User: How does an antibody grip a surface where exposed hydrophobic side chains sit among arginines and an aspartate? The target is an Smr domain-containing protein from Bacillota, and the binder is an Fv.

Target: MKNYRVVNLELTLPAVRDMPERITREVRQARAHQIRVIKFIHGYGSTGRGGKLRLAVRQTLIRAAQAGQIACCIPGEKLSIFDADTQRALRLCDELRRDPDLDRHNNGVTIVVL

Starting Fv: VH: QVQLQESGPGLVKPSETLSLTCTVSGFSITGDFWHWVRQAPGKGLEWLGVILDPDLQHYNTPFTSRLTISVDTSKNQFSLKLSSVTAADTAVYYCARQEYSYLDHWGQGTLVTVSS VL: EIVLTQSPDFQSVTPKEKVTITCRASQSSPTRIHWYQQKPDQSPKLLIKHTNELASGIPSRFSGSGSGTDFTLTINSLEAEDAATYYCQQVSRYTITFGQGTKLEIK

Backbone model:
Amino acid sequence: MKNYRVVNLELTLPAVRDMPERITREVRQARAHQIRVIKFIHGYGSTGRGGKLRLAVRQTLIRAAQAGQIACCIPGEKLSIFDADTQRALRLCDELRRDPDLDRHNNGVTIVVL
Amino acid sequence: QVQLQESGPGLVKPSETLSLTCTVSGFSITGDFWHWVRQAPGKGLEWLGVILDPDLQHYNTPFTSRLTISVDTSKNQFSLKLSSVTAADTAVYYCARQEYSYLDHWGQGTLVTVSS
Amino acid sequence: EIVLTQSPDFQSVTPKEKVTITCRASQSSPTRIHWYQQKPDQSPKLLIKHTNELASGIPSRFSGSGSGTDFTLTINSLEAEDAATYYCQQVSRYTITFGQGTKLEIK
Repeated sequence: MKNYRVVNLELTLPAVRDMPERITREVRQARAHQIRVIKFIHGYGSTGRGGKLRLAVRQTLIRAAQAGQIACCIPGEKLSIFDADTQRALRLCDELRRDPDLDRHNNGVTIVVL
Repeated sequence: QVQLQESGPGLVKPSETLSLTCTVSGFSITGDFWHWVRQAPGKGLEWLGVILDPDLQHYNTPFTSRLTISVDTSKNQFSLKLSSVTAADTAVYYCARQEYSYLDHWGQGTLVTVSS
Repeated sequence: EIVLTQSPDFQSVTPKEKVTITCRASQSSPTRIHWYQQKPDQSPKLLIKHTNELASGIPSRFSGSGSGTDFTLTINSLEAEDAATYYCQQVSRYTITFGQGTKLEIK
């Protein structure tokens, strides 16, 4: 069954100010479709725009975790087989095991465990 | 009470394949990370690799061309095959279970000697 | 790749003395070190996890400390049963790295 979703925010060229609403909508839709793990691609970027997307995405997800709306979020630079939250995500999601960002310290992604 | 037990031939000829099995009891193998570590006589610990399942395994760089780690969930076992062995592969081989970023349970170890 | 260098390689010690073993990482990443005890002809045994947390069943005479690249294992009043080889360990990316070991013997 499909329980992994990748959302590439860089491909849609969104305004940074719209990220809190966009992220909240993506999480709500993923939950409604029984998705267990989401990878957001927001960039890290020397362009500054990727850095602002990263900040907006991660601030929104931290608030969602504090509100109990998601189980946790995992910065891509902490996405490691030795990280407890990553181990939880890997037990929930077979597709993450083959994801090219696992163990790569990719600052441009954030993983959400629902 | 997780218990791990290594098994396999104690003597392997040069150029052949060293093959070991770790039997896990008291706990299901599924969903956890399992490791092989070896120790040459009088030497330190050397990490060989880790497996979660057929889609996720990693090997220490010197062994990437010779080492295969596999899992058999029906027998609650995981295995090591090291091809083209030499005397340098003589060691005690340990299997171990990962908790967080450390190894909390170890097998008793099995000595494998590579000799003609 | 991260290299862990322990010091000393070997130490002959008297019971009831305080013993200090150091582990130095070649670079700071990750921030946590684990320690193992290996008695002669036995498997390694987890001693300290997460730099300073005793593993289950480990006597309080053992302690760990450190941060960055410099870490210390302390045995506050050595007992004869503590004669063993001690290894520090950390992770990097998907690999486990051990220090070269420190052997303690009783005088």

Expert: It has to cover the greasy groups while leaving the charged ones either solvated or paired. Every structure here is computed, and every judgment of binding is a prediction from a modeled interface, not a measurement. Binder residues carry HC or LC, for heavy or light chain, and the others are the target's. Numbering is sequential along each chain.

User: HC Asp53, in CDR-H2, lies against target Arg97 and forms a salt bridge with it. Verdict on HC D53T?

Expert: Detrimental, by prediction, so the starting Fv remains the current lead. The design has no reliable pose, but giving up a charge pair with nothing to replace it is a plausible cost.

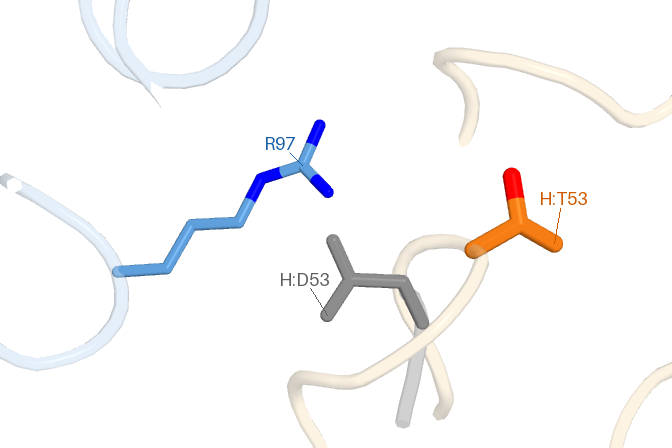
HC D53T beside target Arg97, with the old side chain gray, the new one orange and the target blue. These views use one predicted model apiece and draw its polar contacts as dashes; only those that persist from model to model count as bonds in the text.

User: Its neighbor HC Leu52 also rests on Arg97. Should HC L52F bind worse than the current lead?

Expert: No, it is predicted to bind better, and it becomes the current lead. HC Phe52 keeps Arg97 and reaches target Leu90 and Arg91 too. The broad ring probably covers more of the leucine and the arginines' hydrocarbon stems.

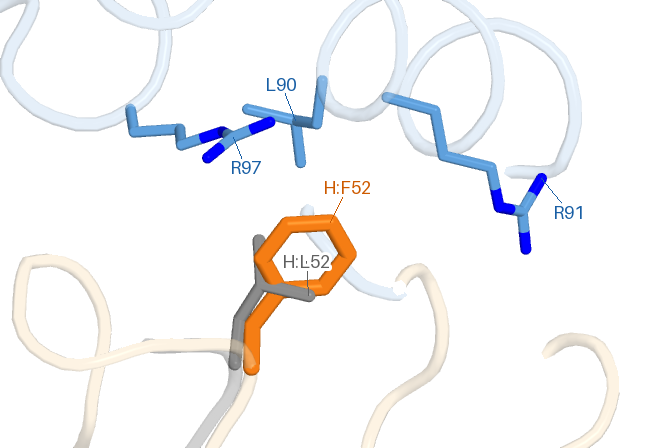
HC L52F with target Leu90, Arg91 and Arg97.

User: HC Ser101 in CDR-H3 and LC Val91 in CDR-L3 both contact target Phe82. State how HC S101Y with LC V91M alters the interaction.

Expert: The predicted interaction is greatly diminished, and no dependable pose emerges. Both side chains grow, so crowding around Phe82 is possible, though neither substitution can be blamed alone.

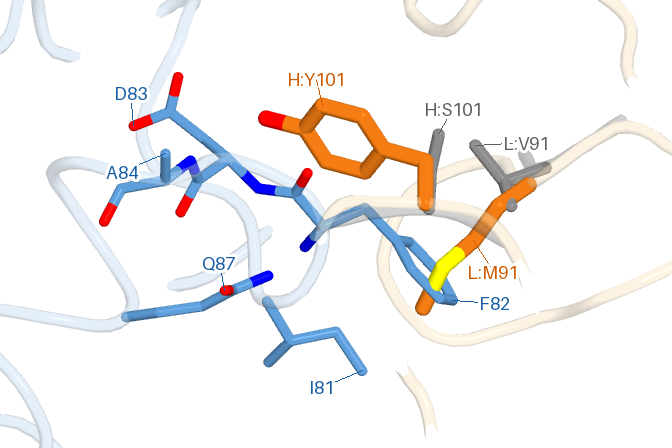
HC S101Y and LC V91M laid onto the earlier design's pose, near target Ile81, Phe82 and Ala84.

User: Claim: LC V91I alone, changing that same valine against Phe82, gives a better binder than the current lead. Agree or disagree?

Expert: Disagree; it is expected to bind far worse. That is a large penalty for one added carbon. Isoleucine's shape may fit poorly in this version of the loop, but there is no trustworthy pose to show why.

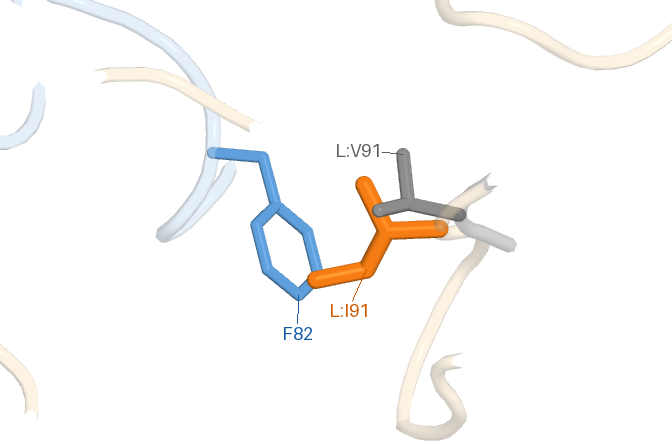
LC V91I laid onto the earlier design's pose, beside target Phe82.

User: HC Asp32, in CDR-H1, makes a salt bridge with target Arg91. Verdict on HC D32E?

Expert: Neutral in the model, so the aspartate stays. Glutamate makes the same bridge, which suggests that the flexible arginine accommodates either length of acid.

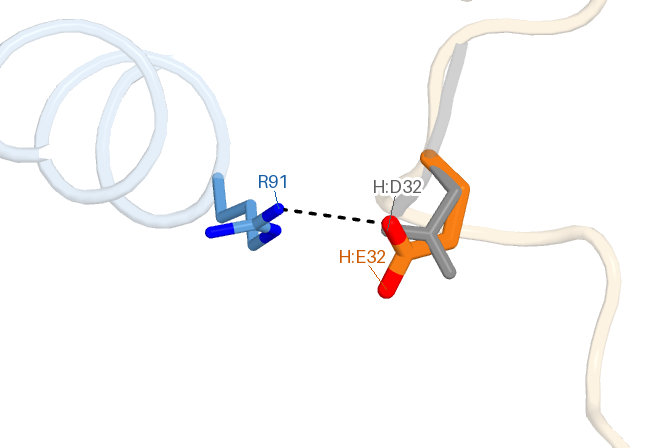
HC D32E with target Arg91.

User: LC Val91 touches Phe82, and LC Tyr94 lies against target Ile81 and Asp103. Would LC V91G with LC Y94G bind worse than the current lead?

Expert: No, predicted binding improves, and both glycines are carried forward. LC Gly91 only grazes Phe82, while the backbone of LC Gly94 hydrogen-bonds to Asp103. LC Arg93 loses its contacts with Asp103 but also leaves the like charge of target Arg104, and HC Leu56 gains contact with Ile81. A more flexible loop may settle with less repulsion, although this design cannot separate the two substitutions.

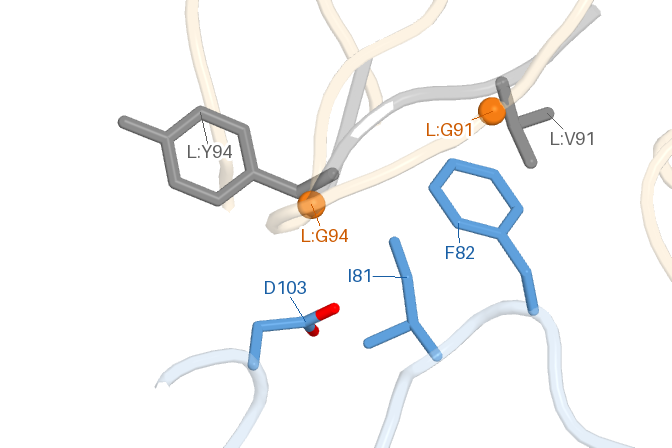
LC V91G and LC Y94G with target Ile81, Phe82 and Asp103.

User: HC His58 in CDR-H2 skims Ile81 and Asp103. HC Gln98 in CDR-H3 hydrogen-bonds to the Ile81 backbone and contacts Phe82. How does HC H58K with HC Q98I alter the interaction?

Expert: It is sharply diminished in the prediction. HC Lys58 contacts Ile81 and forms a salt bridge with Asp103, while HC Ile98 keeps Phe82 but loses the hydrogen bond. HC Asp55 also loses its packing against target Arg98, and HC Leu56 leaves Ile81 and Leu90. The new charge pair apparently cannot repay these losses, though each substitution's share is unknown.

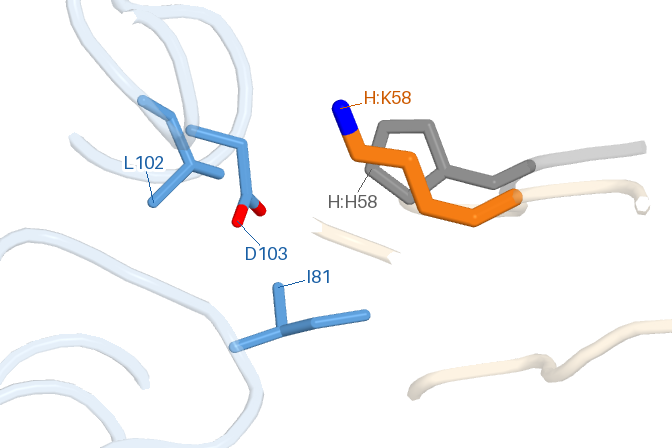
HC H58K with target Ile81, Leu102 and Asp103.

User: LC Pro30, in CDR-L1, has no lasting target contact, and LC Gly91 hardly reaches Phe82. Claim: LC P30S with LC G91W beats the current lead. Agree or disagree?

Expert: Disagree; it is predicted to bind worse. LC Ser30 remains unengaged, and LC Trp91 meets Phe82. HC His35 gains Phe82, HC His58 gains Asp103, and LC Arg93 hydrogen-bonds to the Arg104 backbone, but HC Phe33 and HC Phe52 both lose Leu90. The indole may shift the Fv off that leucine, though losing the proline could also matter.

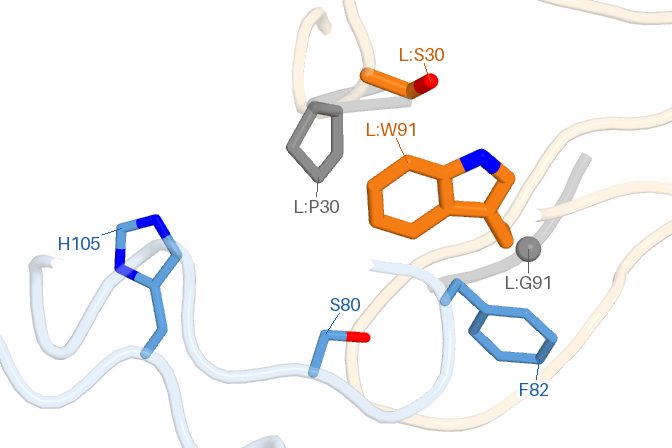
LC P30S and LC G91W with target Ser80, Phe82 and His105.

User: HC Asp53 still pairs with Arg97 in the current lead. Verdict on HC D53W?

Expert: Neutral, as computed, and not adopted. The tryptophan only brushes Arg97, but HC Pro54 now rests on that arginine, and HC Asp55 forms a salt bridge with it while losing its packing against Arg98. A neighboring acid stepping in may explain why this is tolerated, unlike threonine in the starting Fv.

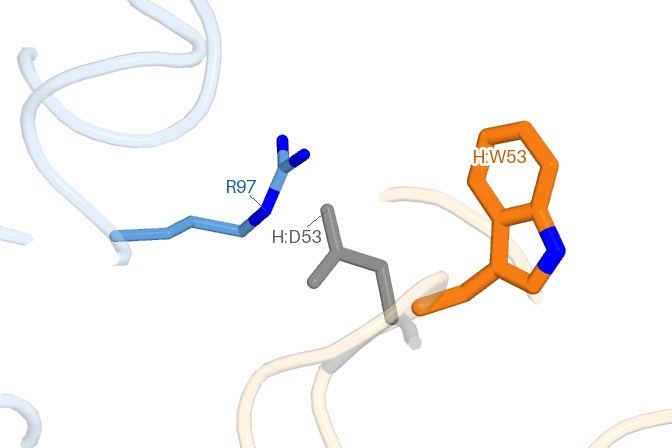
HC D53W with target Arg97.

User: LC Ser92, in CDR-L3, makes only glancing contact with Phe82. Should LC S92Y bind worse than the current lead?

Expert: No, it is expected to bind about the same, and serine stays. The tyrosine reaches target His105, but that contact may be too peripheral to add much.

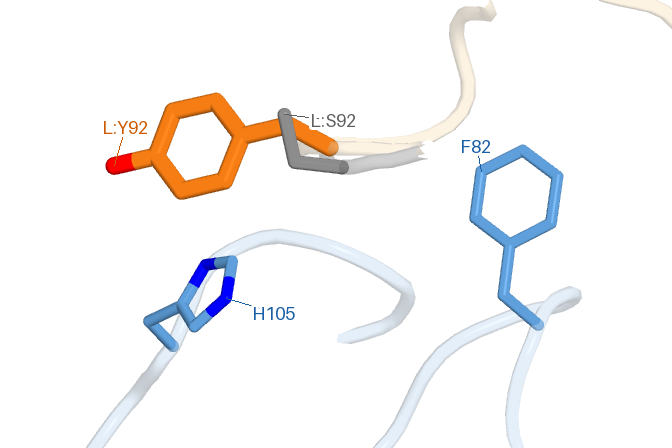
LC S92Y with target Phe82 and His105.

User: In CDR-H3, HC Tyr100 covers target Ala84 and hydrogen-bonds through its backbone to target Gln87, while HC Ser101 meets Phe82. State the effect of HC Y100S with HC S101V.

Expert: The modeled interaction is greatly diminished. HC Ser100 keeps the backbone bond but loses Ala84, and HC Val101 still meets Phe82. Those changes hardly explain so large a drop. A branched, nonpolar side chain may sit badly where serine fits, but the pair leaves that open.

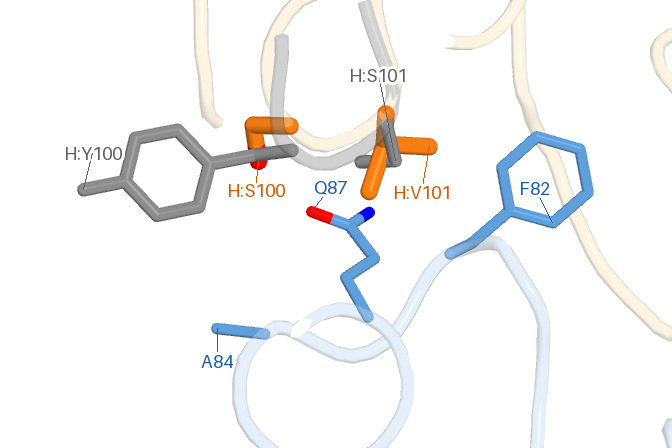
HC Y100S and HC S101V with target Phe82, Ala84 and Gln87.

User: LC Arg93 now lies against His105, and LC Thr95 scarcely meets Phe82. Claim: LC R93Y with LC T95V makes a better binder. Agree or disagree?

Expert: Disagree; predicted binding is about equal, and neither is kept. LC Tyr93 takes over the His105 contact, and LC Val95 stays marginal. Resting against that histidine does not seem to require a positive charge.

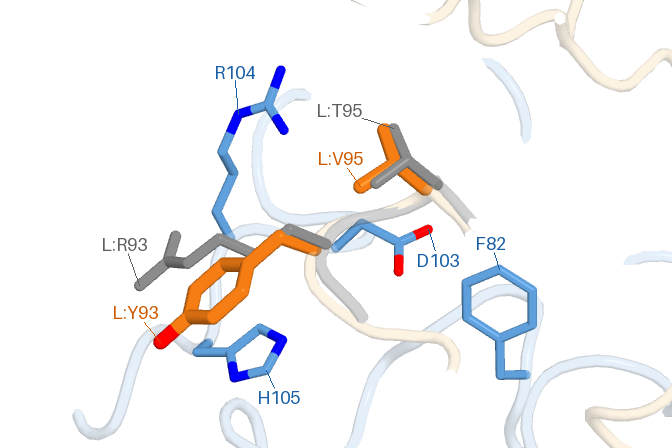
LC R93Y and LC T95V with target Phe82, Asp103, Arg104 and His105.

User: Verdict on HC Y100E alone, replacing the tyrosine that contacts Ala84 and Gln87?

Expert: Neutral, by prediction, so tyrosine stays. Glutamate loses Ala84 but keeps the backbone bond to Gln87, making the ring look dispensable. That casts suspicion on HC S101V in the earlier pair, although serine at HC 100 need not behave like glutamate.

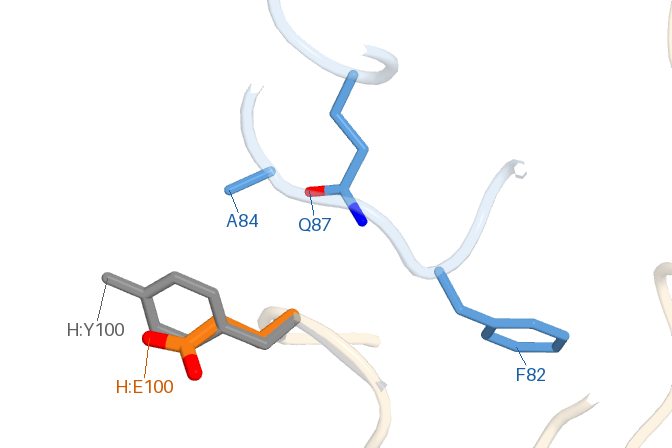
HC Y100E with target Phe82, Ala84 and Gln87.

User: LC Thr95 sits at the fringe of Phe82. Should LC T95L bind worse than the current lead?

Expert: No, about the same in the model, and it is not adopted. Leucine makes no closer contact, so its extra hydrophobic surface probably goes unused.

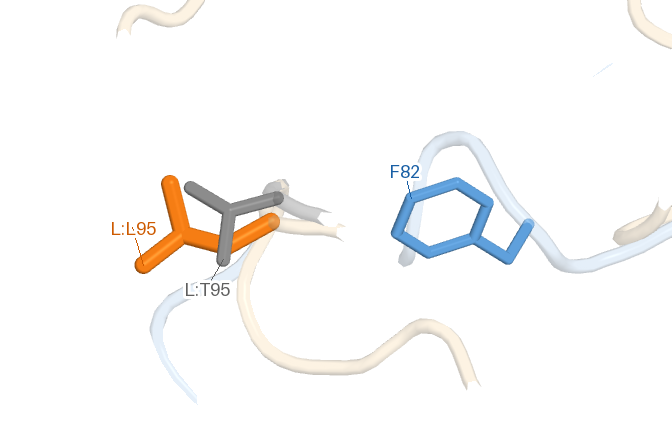
LC T95L with target Phe82.

User: HC Phe33, in CDR-H1, covers Ile81 and Leu90, and the LC Gly94 backbone bonds to Asp103. How does HC F33H with LC G94V alter the interaction?

Expert: It is predicted to be much weaker, with no reliable pose to inspect. Histidine brings polarity to a hydrophobic patch, and valine restricts a backbone that glycine leaves free. Either or both could be responsible.

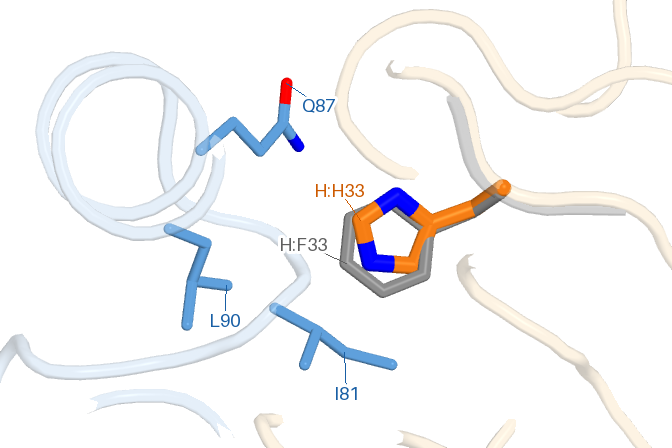
HC F33H laid onto the earlier design's pose, with target Ile81, Gln87 and Leu90.

User: LC Gly91 only grazes Phe82. Claim: restoring valine with LC G91V improves on the current lead. Agree or disagree?

Expert: Disagree; computed binding is about equal, so glycine stays. LC Val91 and HC His35 contact Phe82 and HC His58 meets Asp103, while HC Phe33 loses Leu90, apparently an even trade. Since valine does about as well here, the earlier gain from the glycine pair most likely comes from LC Y94G.

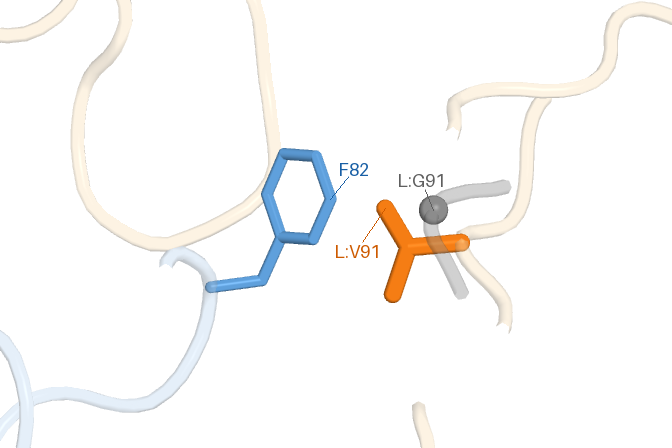
LC G91V with target Phe82.

User: HC Tyr100 contacts Ala84 and Gln87, and LC Gly94 hydrogen-bonds to Asp103. Verdict on HC Y100E with LC G94D?

Expert: Detrimental, as predicted. HC Glu100 keeps its backbone bond, but LC Asp94 lies against Asp103 without the hydrogen bond. HC Leu56 loses Ile81, while LC Arg93 gains a backbone bond to target Ser80. Because HC Y100E alone is neutral, LC G94D is the likely cause, perhaps by setting acid against acid.

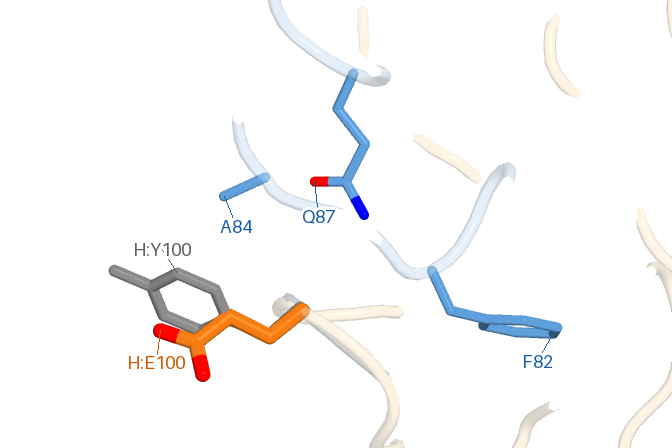
HC Y100E with target Phe82, Ala84 and Gln87.

User: Which design is best overall?

Expert: The one carrying HC L52F, LC V91G and LC Y94G. It is predicted to bind far better than the starting Fv, and its interface is modeled with confidence.

Its sequence: VH: QVQLQESGPGLVKPSETLSLTCTVSGFSITGDFWHWVRQAPGKGLEWLGVIFDPDLQHYNTPFTSRLTISVDTSKNQFSLKLSSVTAADTAVYYCARQEYSYLDHWGQGTLVTVSS VL: EIVLTQSPDFQSVTPKEKVTITCRASQSSPTRIHWYQQKPDQSPKLLIKHTNELASGIPSRFSGSGSGTDFTLTINSLEAEDAATYYCQQGSRGTITFGQGTKLEIK

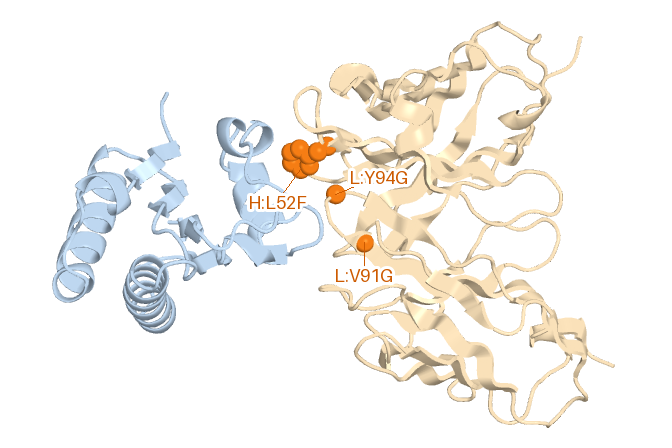
The whole final complex, with the target pale blue, the binder pale orange and the side chains that differ from the start as orange spheres.

User: What does this target want from a binder?

Expert: The predictions favor hydrophobic cover for target Ile81 and Leu90, supplied by HC Phe33, HC Phe52 and HC Leu56, with a ring preferred to leucine at HC 52. Around these, acids meet the arginines: aspartate or glutamate at HC 32 for Arg91, HC Asp53 for Arg97 and HC Asp55 for Arg98. The acid at HC 53 appears replaceable when a neighbor takes over its bridge.

Target Phe82 is held by HC Gln98, HC Ser101 and LC Ile96, with the glutamine also bonding to the Ile81 backbone. Glycine is favored at LC 94, where the backbone bonds to Asp103. HC Gly31 and HC Tyr100 likewise use their backbones, reaching Arg91 and Gln87 respectively. HC 100 and LC 92, 93 and 95 tolerate some change without predicted gain, and LC 91 accepts glycine or valine.

The predictions argue against anything larger than valine at LC 91, an acid at LC 94, or leaving Arg97 without a partner. They also suggest caution about enlarging HC Ser101 or replacing HC Gln98 or HC Phe33, though that evidence comes only from paired substitutions.